# Fitting a nanobody to a charged surface on an AAA domain protein

How do you grip a surface where acids and bases sit right beside exposed nonpolar groups? Every charge a binder covers gives up water and needs a partner in return, while the nonpolar patches need side chains of matching shape. That was the problem posed by this site on an AAA domain-containing protein from Actinomycetes. Nothing here was measured: the structures were computed, and every outcome was inferred from them.

The target: MARRVAMVNNKGGVGKSGTTVRLAEGLAKAGKRVFVVDMDPQGNSSQMFGWHYDPAKKQPTISQAIKANTDSDALGSAREVFQPIAWTCDYAERISIAPARLPLENRMSEAGIAGAWRRLEKALDGVDDAVDYTLIDCPPSLFHLTQLGLAAAHDAVIVTEADFYSIEGAKRVRDFIEHKAPKDLANPGLSIRGVIINRYKDTVRQNEQRDSIRRIFGPLVWDPTVKFIEQLATSNNNGISLDESKGDRLPEIRATYELLTQTFLKEIPHP

The starting nanobody: QVQLVESGGGLVQPGRSLRLSCAASGYSRKIVIMAWYRQAPGKQRELVASILDSGRIYYADSVKGRFTISRDNGKNTVYLQMNSLKPEDTAVYYCNVNPTNYWGQGTQVTVSS

A model of the two together, with the target as the first chain:
Amino acid sequence: MARRVAMVNNKGGVGKSGTTVRLAEGLAKAGKRVFVVDMDPQGNSSQMFGWHYDPAKKQPTISQAIKANTDSDALGSAREVFQPIAWTCDYAERISIAPARLPLENRMSEAGIAGAWRRLEKALDGVDDAVDYTLIDCPPSLFHLTQLGLAAAHDAVIVTEADFYSIEGAKRVRDFIEHKAPKDLANPGLSIRGVIINRYKDTVRQNEQRDSIRRIFGPLVWDPTVKFIEQLATSNNNGISLDESKGDRLPEIRATYELLTQTFLKEIPHP
Amino acid sequence: QVQLVESGGGLVQPGRSLRLSCAASGYSRKIVIMAWYRQAPGKQRELVASILDSGRIYYADSVKGRFTISRDNGKNTVYLQMNSLKPEDTAVYYCNVNPTNYWGQGTQVTVSS
């Protein structure tokens, strides 16, 4: 039975999709089998795994699996959506992607319909039993698509930057998970297991904001802080693994995510 | 109904130690974070220490090296060992649990000669 983890924040541009992808990579390098569900209509994590929509193949995406549950329970409808990733490193075979495209936006019309927030959970039913972790890359909002991810998840990890608006977004996510998800999503078991500080620049102002995050979230804050490094952004844009990437900062980036992966495994264990 | 029962407060001389405990009962959710806060007269309540069910810990700078937080997950009990107490540590100490943000009634700690 996979442990399902929602990757969240209520502010765009904090690098959440890239963090999701690099954690999936770290877990796969550690020998774990990982599913990734892209719940953002922009498809950023799908693209970072090298996935491209081919209309001739009529590939299903996560939107179809969710839609299948609108009139009746189509439990496990996501089974045929998971696909291999395009990376060429040896651990790539341990990662599968349920990709997203722009039509995923059409699921937002289901907001407010009784039980609609459970349709991703139903789509995943029995599908991820044989993997260790399912990472759900939520869009940068607390609207319906994120609520689908939170309702399906056992745990949440918040991704933030060391700036005022990102911190306020992270606090709103925590408030929602702690005060609304138990009743509104019927998911009282959902807990926040980590806060990752991303795109960090070693300035006085950002050091002060990082200290503030540590006071606000306490022991939930993971180490190390992920620095802003242009070569990481290049690897993300190229849709390749860190092992396929080139640059003199790549060893530092790999070491950062190895340590974050070790924290992930400790805080979100799977038997 | 959720109850948090604090104990271990009292009056002590500077340099001495106290051990606080707080037992939580009656909750329906898993307690993820157990924490100690304190409030001195005329000041805002401040976080002293907090601990996750996994054992990860946060300490406020003012207490690092002097205070030790621990918990017993089987008993849903959190402890605060307070060593090398100073007059500045005088406050009402509150137990807090999350999620659901429940608070105890508080226990007075007074550090005075």
């Amino acid at each position: 039975m996979a442990r399902r983890v929602a990757m969240v924040n209520n502010k765009g541009g904090v690098g959440k999709s890239g963090t999701t992808v690099r954690l999936a990579e770290g877990l796969a390098k550690a020998g774990k089998r990982v599913f990734v569900v892209d719940m953002d209509p922009q498809g950023n994590s799908s693209q970072m795994f090298g996935w491209h929509y081919d209309p001739a193949k009529k590939q299903p995406t996560i939107s179809q699996a969710i839609k299948a549950n609108t009139d009746s329970d189509a439990l496990g409808s996501a089974r045929e959506v998971f696909q291999p990733i395009a990376w060429t490193c040896d651990y790539a075979e341990r990662i599968s992607i349920a990709p997203a495209r722009l039509p995923l936006e059409n699921r937002m019309s289901e907001a407010g319909i009784a039980g609609a927030w459970r349709r991703l959970e139903k789509a995943l039913d029995g599908v991820d039993d044989a993997v260790d972790y399912t990472l759900i890359d939520c869009p940068p909002s607390l609207f319906h698509l994120t609520q689908l991810g939170l309702a399906a998840a056992h745990d949440a990890v918040i991704v933030t930057e060391a700036d005022f608006y990102s911190i306020e977004g992270a606090k709103r996510v925590r408030d929602f998970i702690e005060h609304k998800a138990p009743k509104d999503l019927a998911n009282p078991g959902l807990s926040i297991r980590g806060v990752i500080i991303n795109r960090y620049k070693d300035t006085v102002r950002q050091n002060e904001q990082r200290d503030s995050i540590r006071r606000i979230f306490g022991p939930l804050v993971w180490d190390p802080t992920v620095k802003f490094i242009e070569q990481l952004a290049t690897s993300n844009n190229n849709g390749i693994s860190l092992d396929e990437s080139k640059g003199d900062r790549l060893p530092e980036i790999r070491a950062t995510y190895e340590l974050l992966t070790q924290t992930f495994l400790k805080e979100i264990p799977h038997p | 109904q959720v109850q948090l029962v604090e104990s271990g407060g009292g009056l002590v001389q500077p340099g001495r130690s106290l051990r606080l405990s707080c037992a939580a009962s009656g909750y329906s959710r898993k307690i993820v974070i157990m924490a100690w806060y304190r409030q001195a007269p005329g000041k805002q309540r401040e976080l002293v220490a907090s601990i996750l069910d996994s054992g990860r810990i946060y300490y406020a700078d003012s207490v690092k090296g002097r205070f030790t937080i621990s918990r017993d997950n089987g008993k849903n009990t959190v402890y605060l060992q307070m060593n090398s107490l100073k007059p500045e540590d005088t406050a009402v100490y509150y137990c807090n649990v999350n999620p659901t943000n429940y608070w105890g009634q508080g226990t007075q700690v007074t550090v005075s000669s």

Numbering runs sequentially along each chain, with no antibody scheme applied. Mutations always refer to the nanobody, whose binding loops are CDR1, CDR2 and CDR3.

## 1. S50A

We began in CDR2, where S50 rested against the target's P219. Set against the starting design, S50A was predicted to outperform it, and became the best design so far.

Alanine kept that contact. The binder's R56 also settled against P219 but lost its salt bridge to target E267, and the binder's Y58 left target R215. A methyl group may have suited the proline ring better than a hydroxyl in this setting.

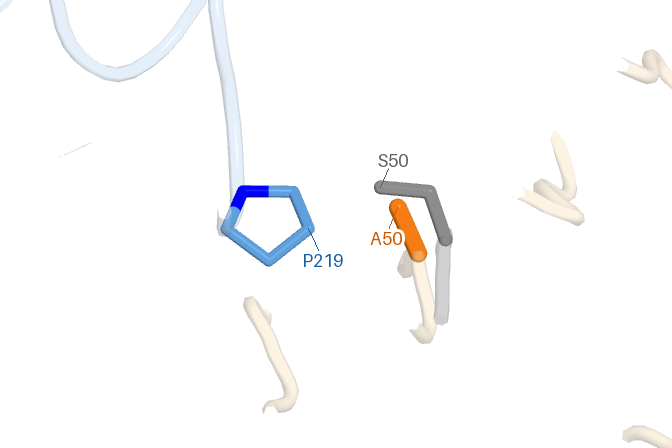
S50A beside target P219, with the old side chain in gray, the new one in orange and the target in blue. Here and below, any dashes link polar atoms that lie close in one sampled model; the discussion ignores those that don't recur across predictions.

## 2. K30P

K30, in CDR1, had no steady contact with the target. As a result of K30P, predicted affinity fell sharply, and lysine stayed.

Proline made no steady contact either, but neighboring R29 lost its hydrogen bond to the backbone of target E178. Proline restricts backbone angles and lacks an amide hydrogen, so it probably disturbed the loop's shape.

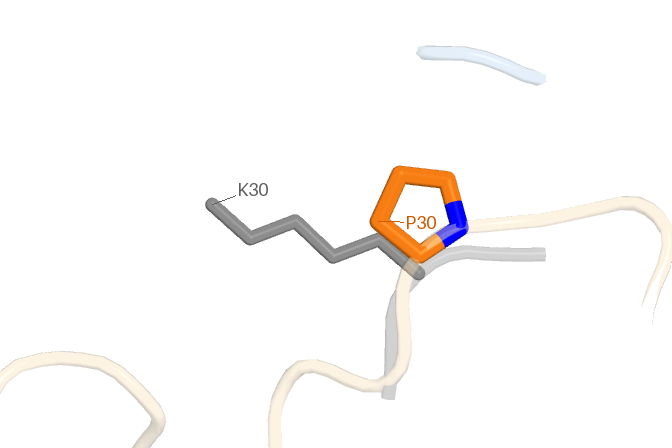
K30P, with no target residue near enough to be drawn.

## 3. T100V

In CDR3, T100 only grazed the target's E178 and H179. Upon T100V, the modelled complex formed about as readily, so the best design so far was unchanged.

Valine brushed the same residues. It is nearly threonine's shape, with a methyl for the hydroxyl, which suggests that the hydroxyl contributed little.

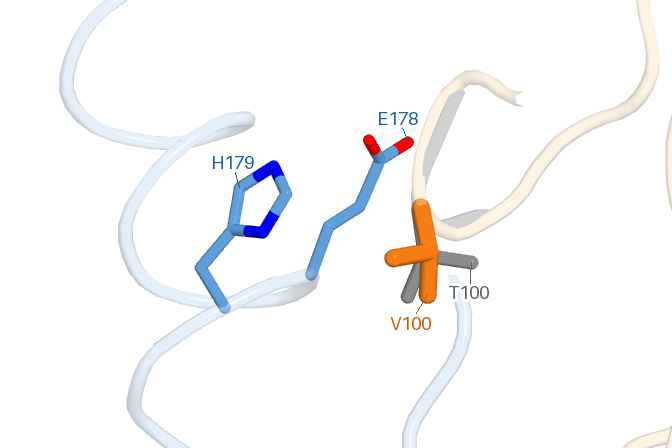
T100V beside target E178 and H179.

## 4. I57T+P99L+T100S

Here I57, in CDR2, lightly touched target P219. In CDR3, P99 lay against target E178, and T100 skimmed E178 and H179. Applied to the best design so far, I57T+P99L+T100S was predicted to favor binding, and all three were carried forward.

T57 remained marginal, but L99 reached the target's R174 and F217, while S100 took up the contact with E178. In CDR1, Y27 gained a hydrogen bond to E178, and R29 traded its bond to that residue's backbone for packing and a salt bridge. The binder's I33 and R56 stopped packing against target L220 and E267, respectively.

Leucine plausibly covered nonpolar surface that proline could not reach, though this variant alone could not assign credit.

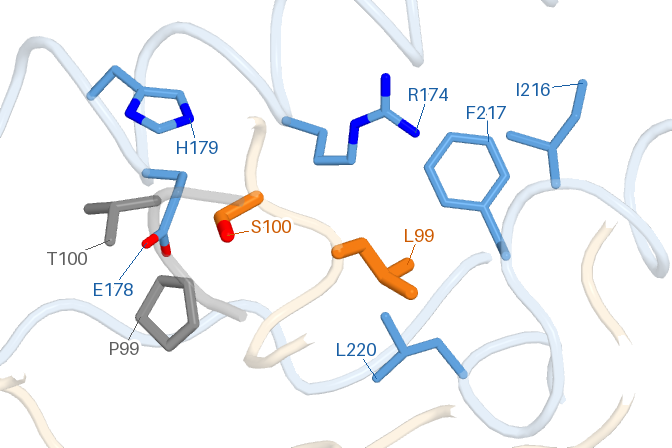
P99L and T100S near target R174, E178, H179 and F217, with the old binder laid onto the new pose.

## 5. V32M+R56E+S100G

V32, in CDR1, leaned on target R193. R56 hydrogen-bonded to the backbone of target P219 and V221, and S100 touched E178. Against the best design so far, V32M+R56E+S100G was predicted to underperform badly, and was dropped.

No reliable binding arrangement emerged. Glutamate cannot donate arginine's hydrogen bonds, and would bring negative charge near target E267. That makes R56E a suspect, but methionine's length or glycine's flexibility could also have mattered.

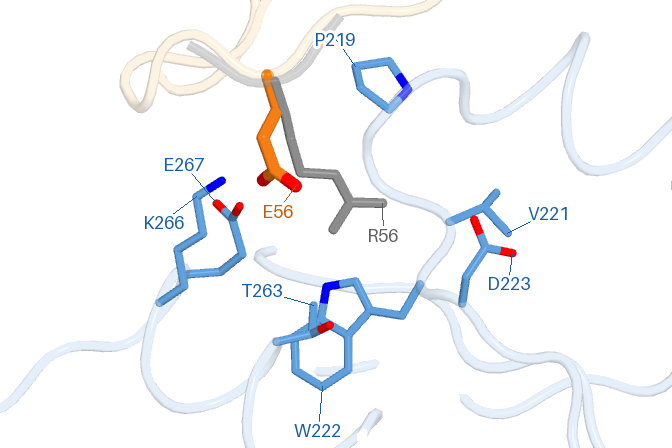
R56E near target P219, V221 and E267, with the variant laid onto the earlier design's pose.

## 6. R29W

R29 was busy. It lay against the target's E178, P182 and P188, formed a salt bridge with E178, and hydrogen-bonded to the backbone of P188 and L190. With R29W, predicted affinity roughly held, and arginine was retained.

Tryptophan kept the proline contacts and lost the polar ones, while the binder's N98 gained packing and a hydrogen bond with E178. Aromatic rings sit well on prolines, and that fit, with help from N98, may have offset the losses.

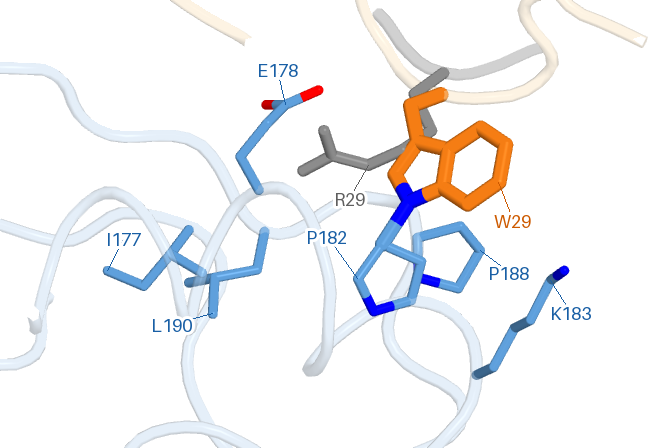
R29W among target E178, P182, P188 and L190.

## 7. S28I+K30S+N101D

In CDR1, S28 had no steady partner, and K30 sat near the like charges of target R3 and R193. In CDR3, N101 pressed against target H179, hydrogen-bonding through both backbone and side chain. Upon S28I+K30S+N101D, the complex was predicted to form far less readily, and none of these mutations was kept.

The nanobody could not be placed with confidence. Aspartate lacks asparagine's amide donor and would add a negative charge near target E178. Yet the CDR1 mutations might equally have upset their own loop, so the cause remained open.

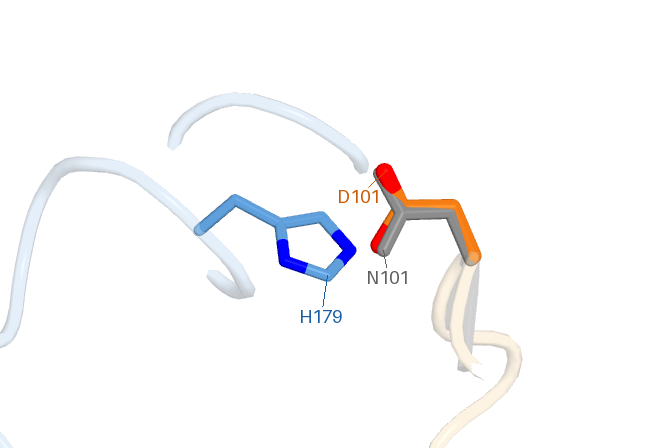
N101D beside target H179, with the variant laid onto the earlier design's pose.

## 8. Y58I

Y58, in CDR2, lay across the target's R214, G218 and P219. Introduced into the best design so far, Y58I strongly disfavored binding in the prediction, so tyrosine stayed.

This single mutation left no dependable pose. Glycine exposes its backbone, and a flat ring can cover that along with an adjacent proline. Shorter, branched isoleucine probably could not, nonpolar though it is.

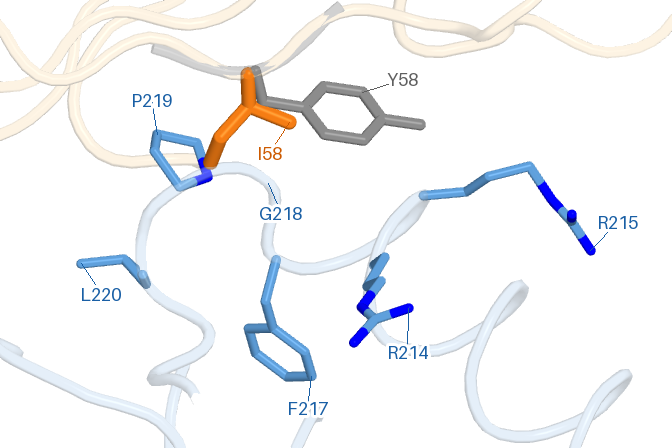
Y58I near target R214, G218 and P219, with the variant laid onto the earlier design's pose.

## 9. R56K

R56 donated hydrogen bonds to the backbone of target P219 and V221. Compared with the best design so far, R56K was predicted to underperform, and was set aside.

Lysine preserved the charge and those bonds, and even packed against P219. However, the binder's S54 lost its hydrogen bond to target E267. Arginine's broad, planar tip may have held this part of CDR2 in a better position.

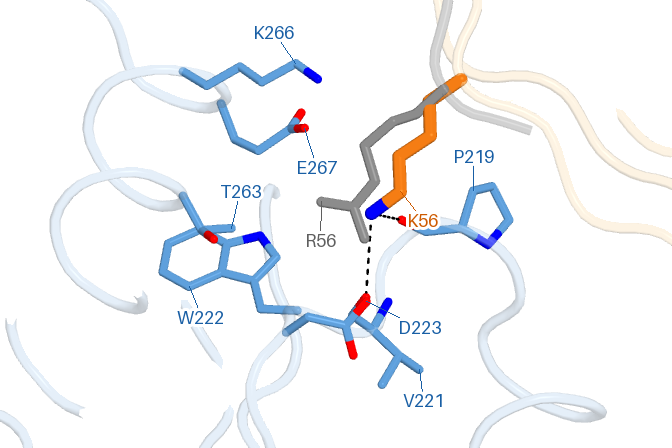
R56K near target P219, V221 and E267.

## 10. A50Y

A50 rested on target P219. As a result of A50Y, predicted affinity dropped steeply, and the variant was discarded.

No convincing complex was found. Serine and alanine had both fitted here, so tyrosine was probably too large for the space between the binder and the target's loop.

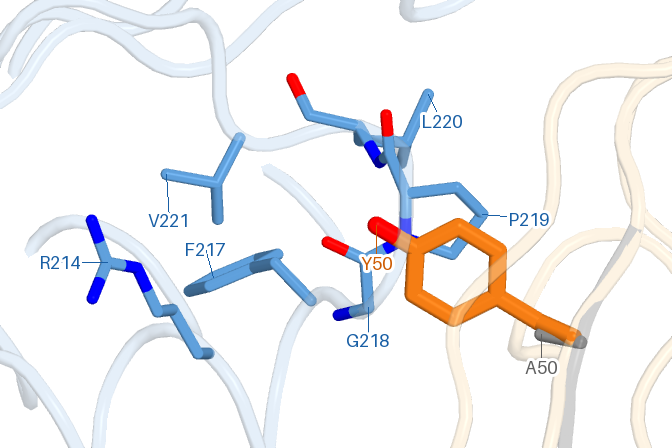
A50Y near target G218, P219 and L220, with the variant laid onto the earlier design's pose.

## 11. S100K

S100 sat against target E178. Upon S100K, the computed complex formed about as readily, and serine remained.

You might have expected a salt bridge with E178, but lysine lay against target H179 instead. The binder's N101 lost its packing and side-chain hydrogen bond there, while N98 replaced R29 in packing against E178. Contacts seem to have been exchanged with no net gain.

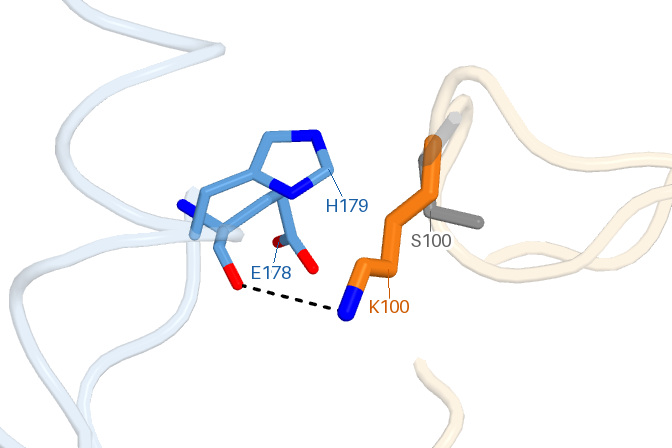
S100K beside target E178 and H179.

## 12. S100V

The same serine, still touching target E178, next became valine. Applied to the best design so far, S100V was predicted to be roughly neutral for binding, and was not adopted.

Valine kept the E178 contact, and R56 regained its packing against target E267. Meanwhile, L99 left target R174, and N101 lost its hydrogen bonds to target H179. Position 100 appeared tolerant, and those bonds were apparently not essential by themselves.

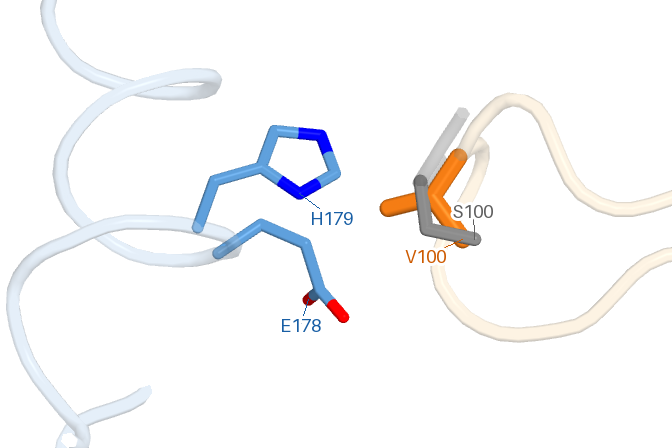
S100V beside target E178 and H179.

## 13. A50S

A50S restored the original serine where alanine had been resting on target P219. Set against the best design so far, it was predicted to outperform it, and took its place.

Serine only brushed target G218 and P219, but the binder's I33 recovered its contact with target L220, and Y58 its contact with R215. Why the reversal? The intervening I57T+P99L+T100S may have changed how the nanobody sat, and with it which small residue fitted best. The contacts did not settle the question.

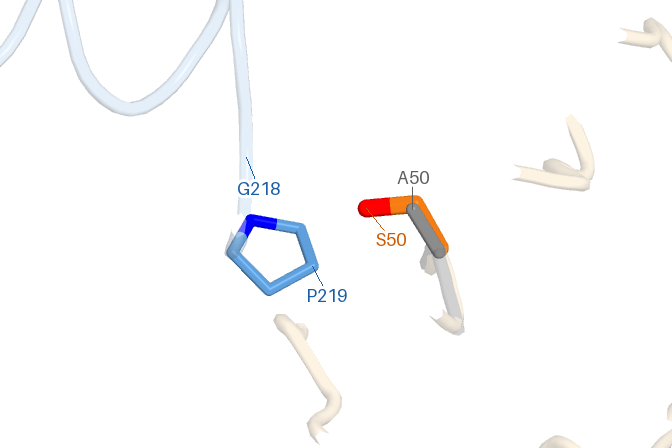
A50S beside target G218 and P219.

## 14. L99T

L99 nestled against the target's R174 and F217. With L99T, predicted affinity decreased greatly, and leucine was kept.

Threonine still touched R174 but no longer reached F217. The binder's N101 lost its hydrogen bonds to target H179, and Y102 its packing there, although S50 gained packing against P219. Leucine's longer, nonpolar side chain probably anchored CDR3, consistent with its having contributed to the gain in variant 4.

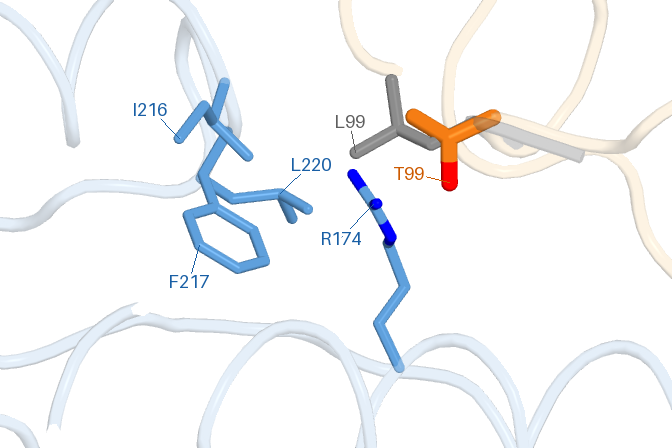
L99T near target R174, I216, F217 and L220.

## What the predictions favor at this site

The best design overall was variant 13, which differed from the start by I57T+P99L+T100S. It was predicted to bind far better than the starting nanobody, with a confidently modelled interface.

Its sequence: QVQLVESGGGLVQPGRSLRLSCAASGYSRKIVIMAWYRQAPGKQRELVASILDSGRTYYADSVKGRFTISRDNGKNTVYLQMNSLKPEDTAVYYCNVNLSNYWGQGTQVTVSS

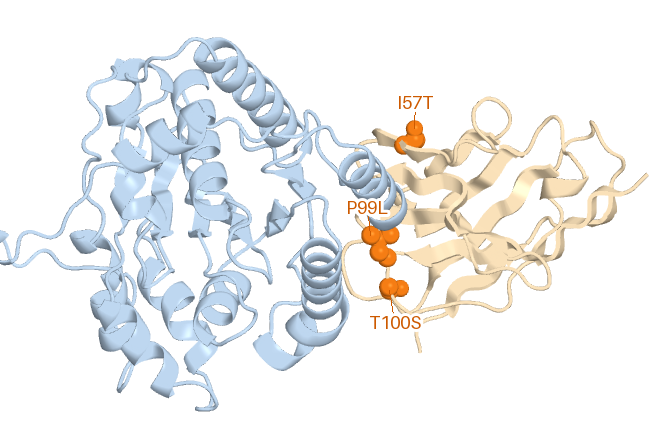
The final complex, with the target in pale blue, the binder in pale orange and the side chains that differ from the start as orange spheres.

The predictions favored close nonpolar fit around the target's F217 to L220. That meant leucine at binder position 99, reaching F217, and a flat aromatic ring at 58, covering G218 and P219. The binder's I33 and L52 also lay against P219 and L220. Position 50 needed to be small, with the choice of serine or alanine depending on the rest of the design.

Polar partners surrounded that patch. Arginine was preferred to lysine at binder position 56, and in the final model it joined S54 in engaging target E267. The binder's D53 paired with target R193, Y27 and R29 met E178, and N101 and Y102 met H179, although most of these were never tested singly. Position 29 also accepted tryptophan, and position 100 tolerated several kinds of side chain.

The predictions argued against bulk at 50, a branched replacement for the ring at 58, a short polar residue at 99, and proline at 30, where even a residue without a steady contact seemed to matter to its loop.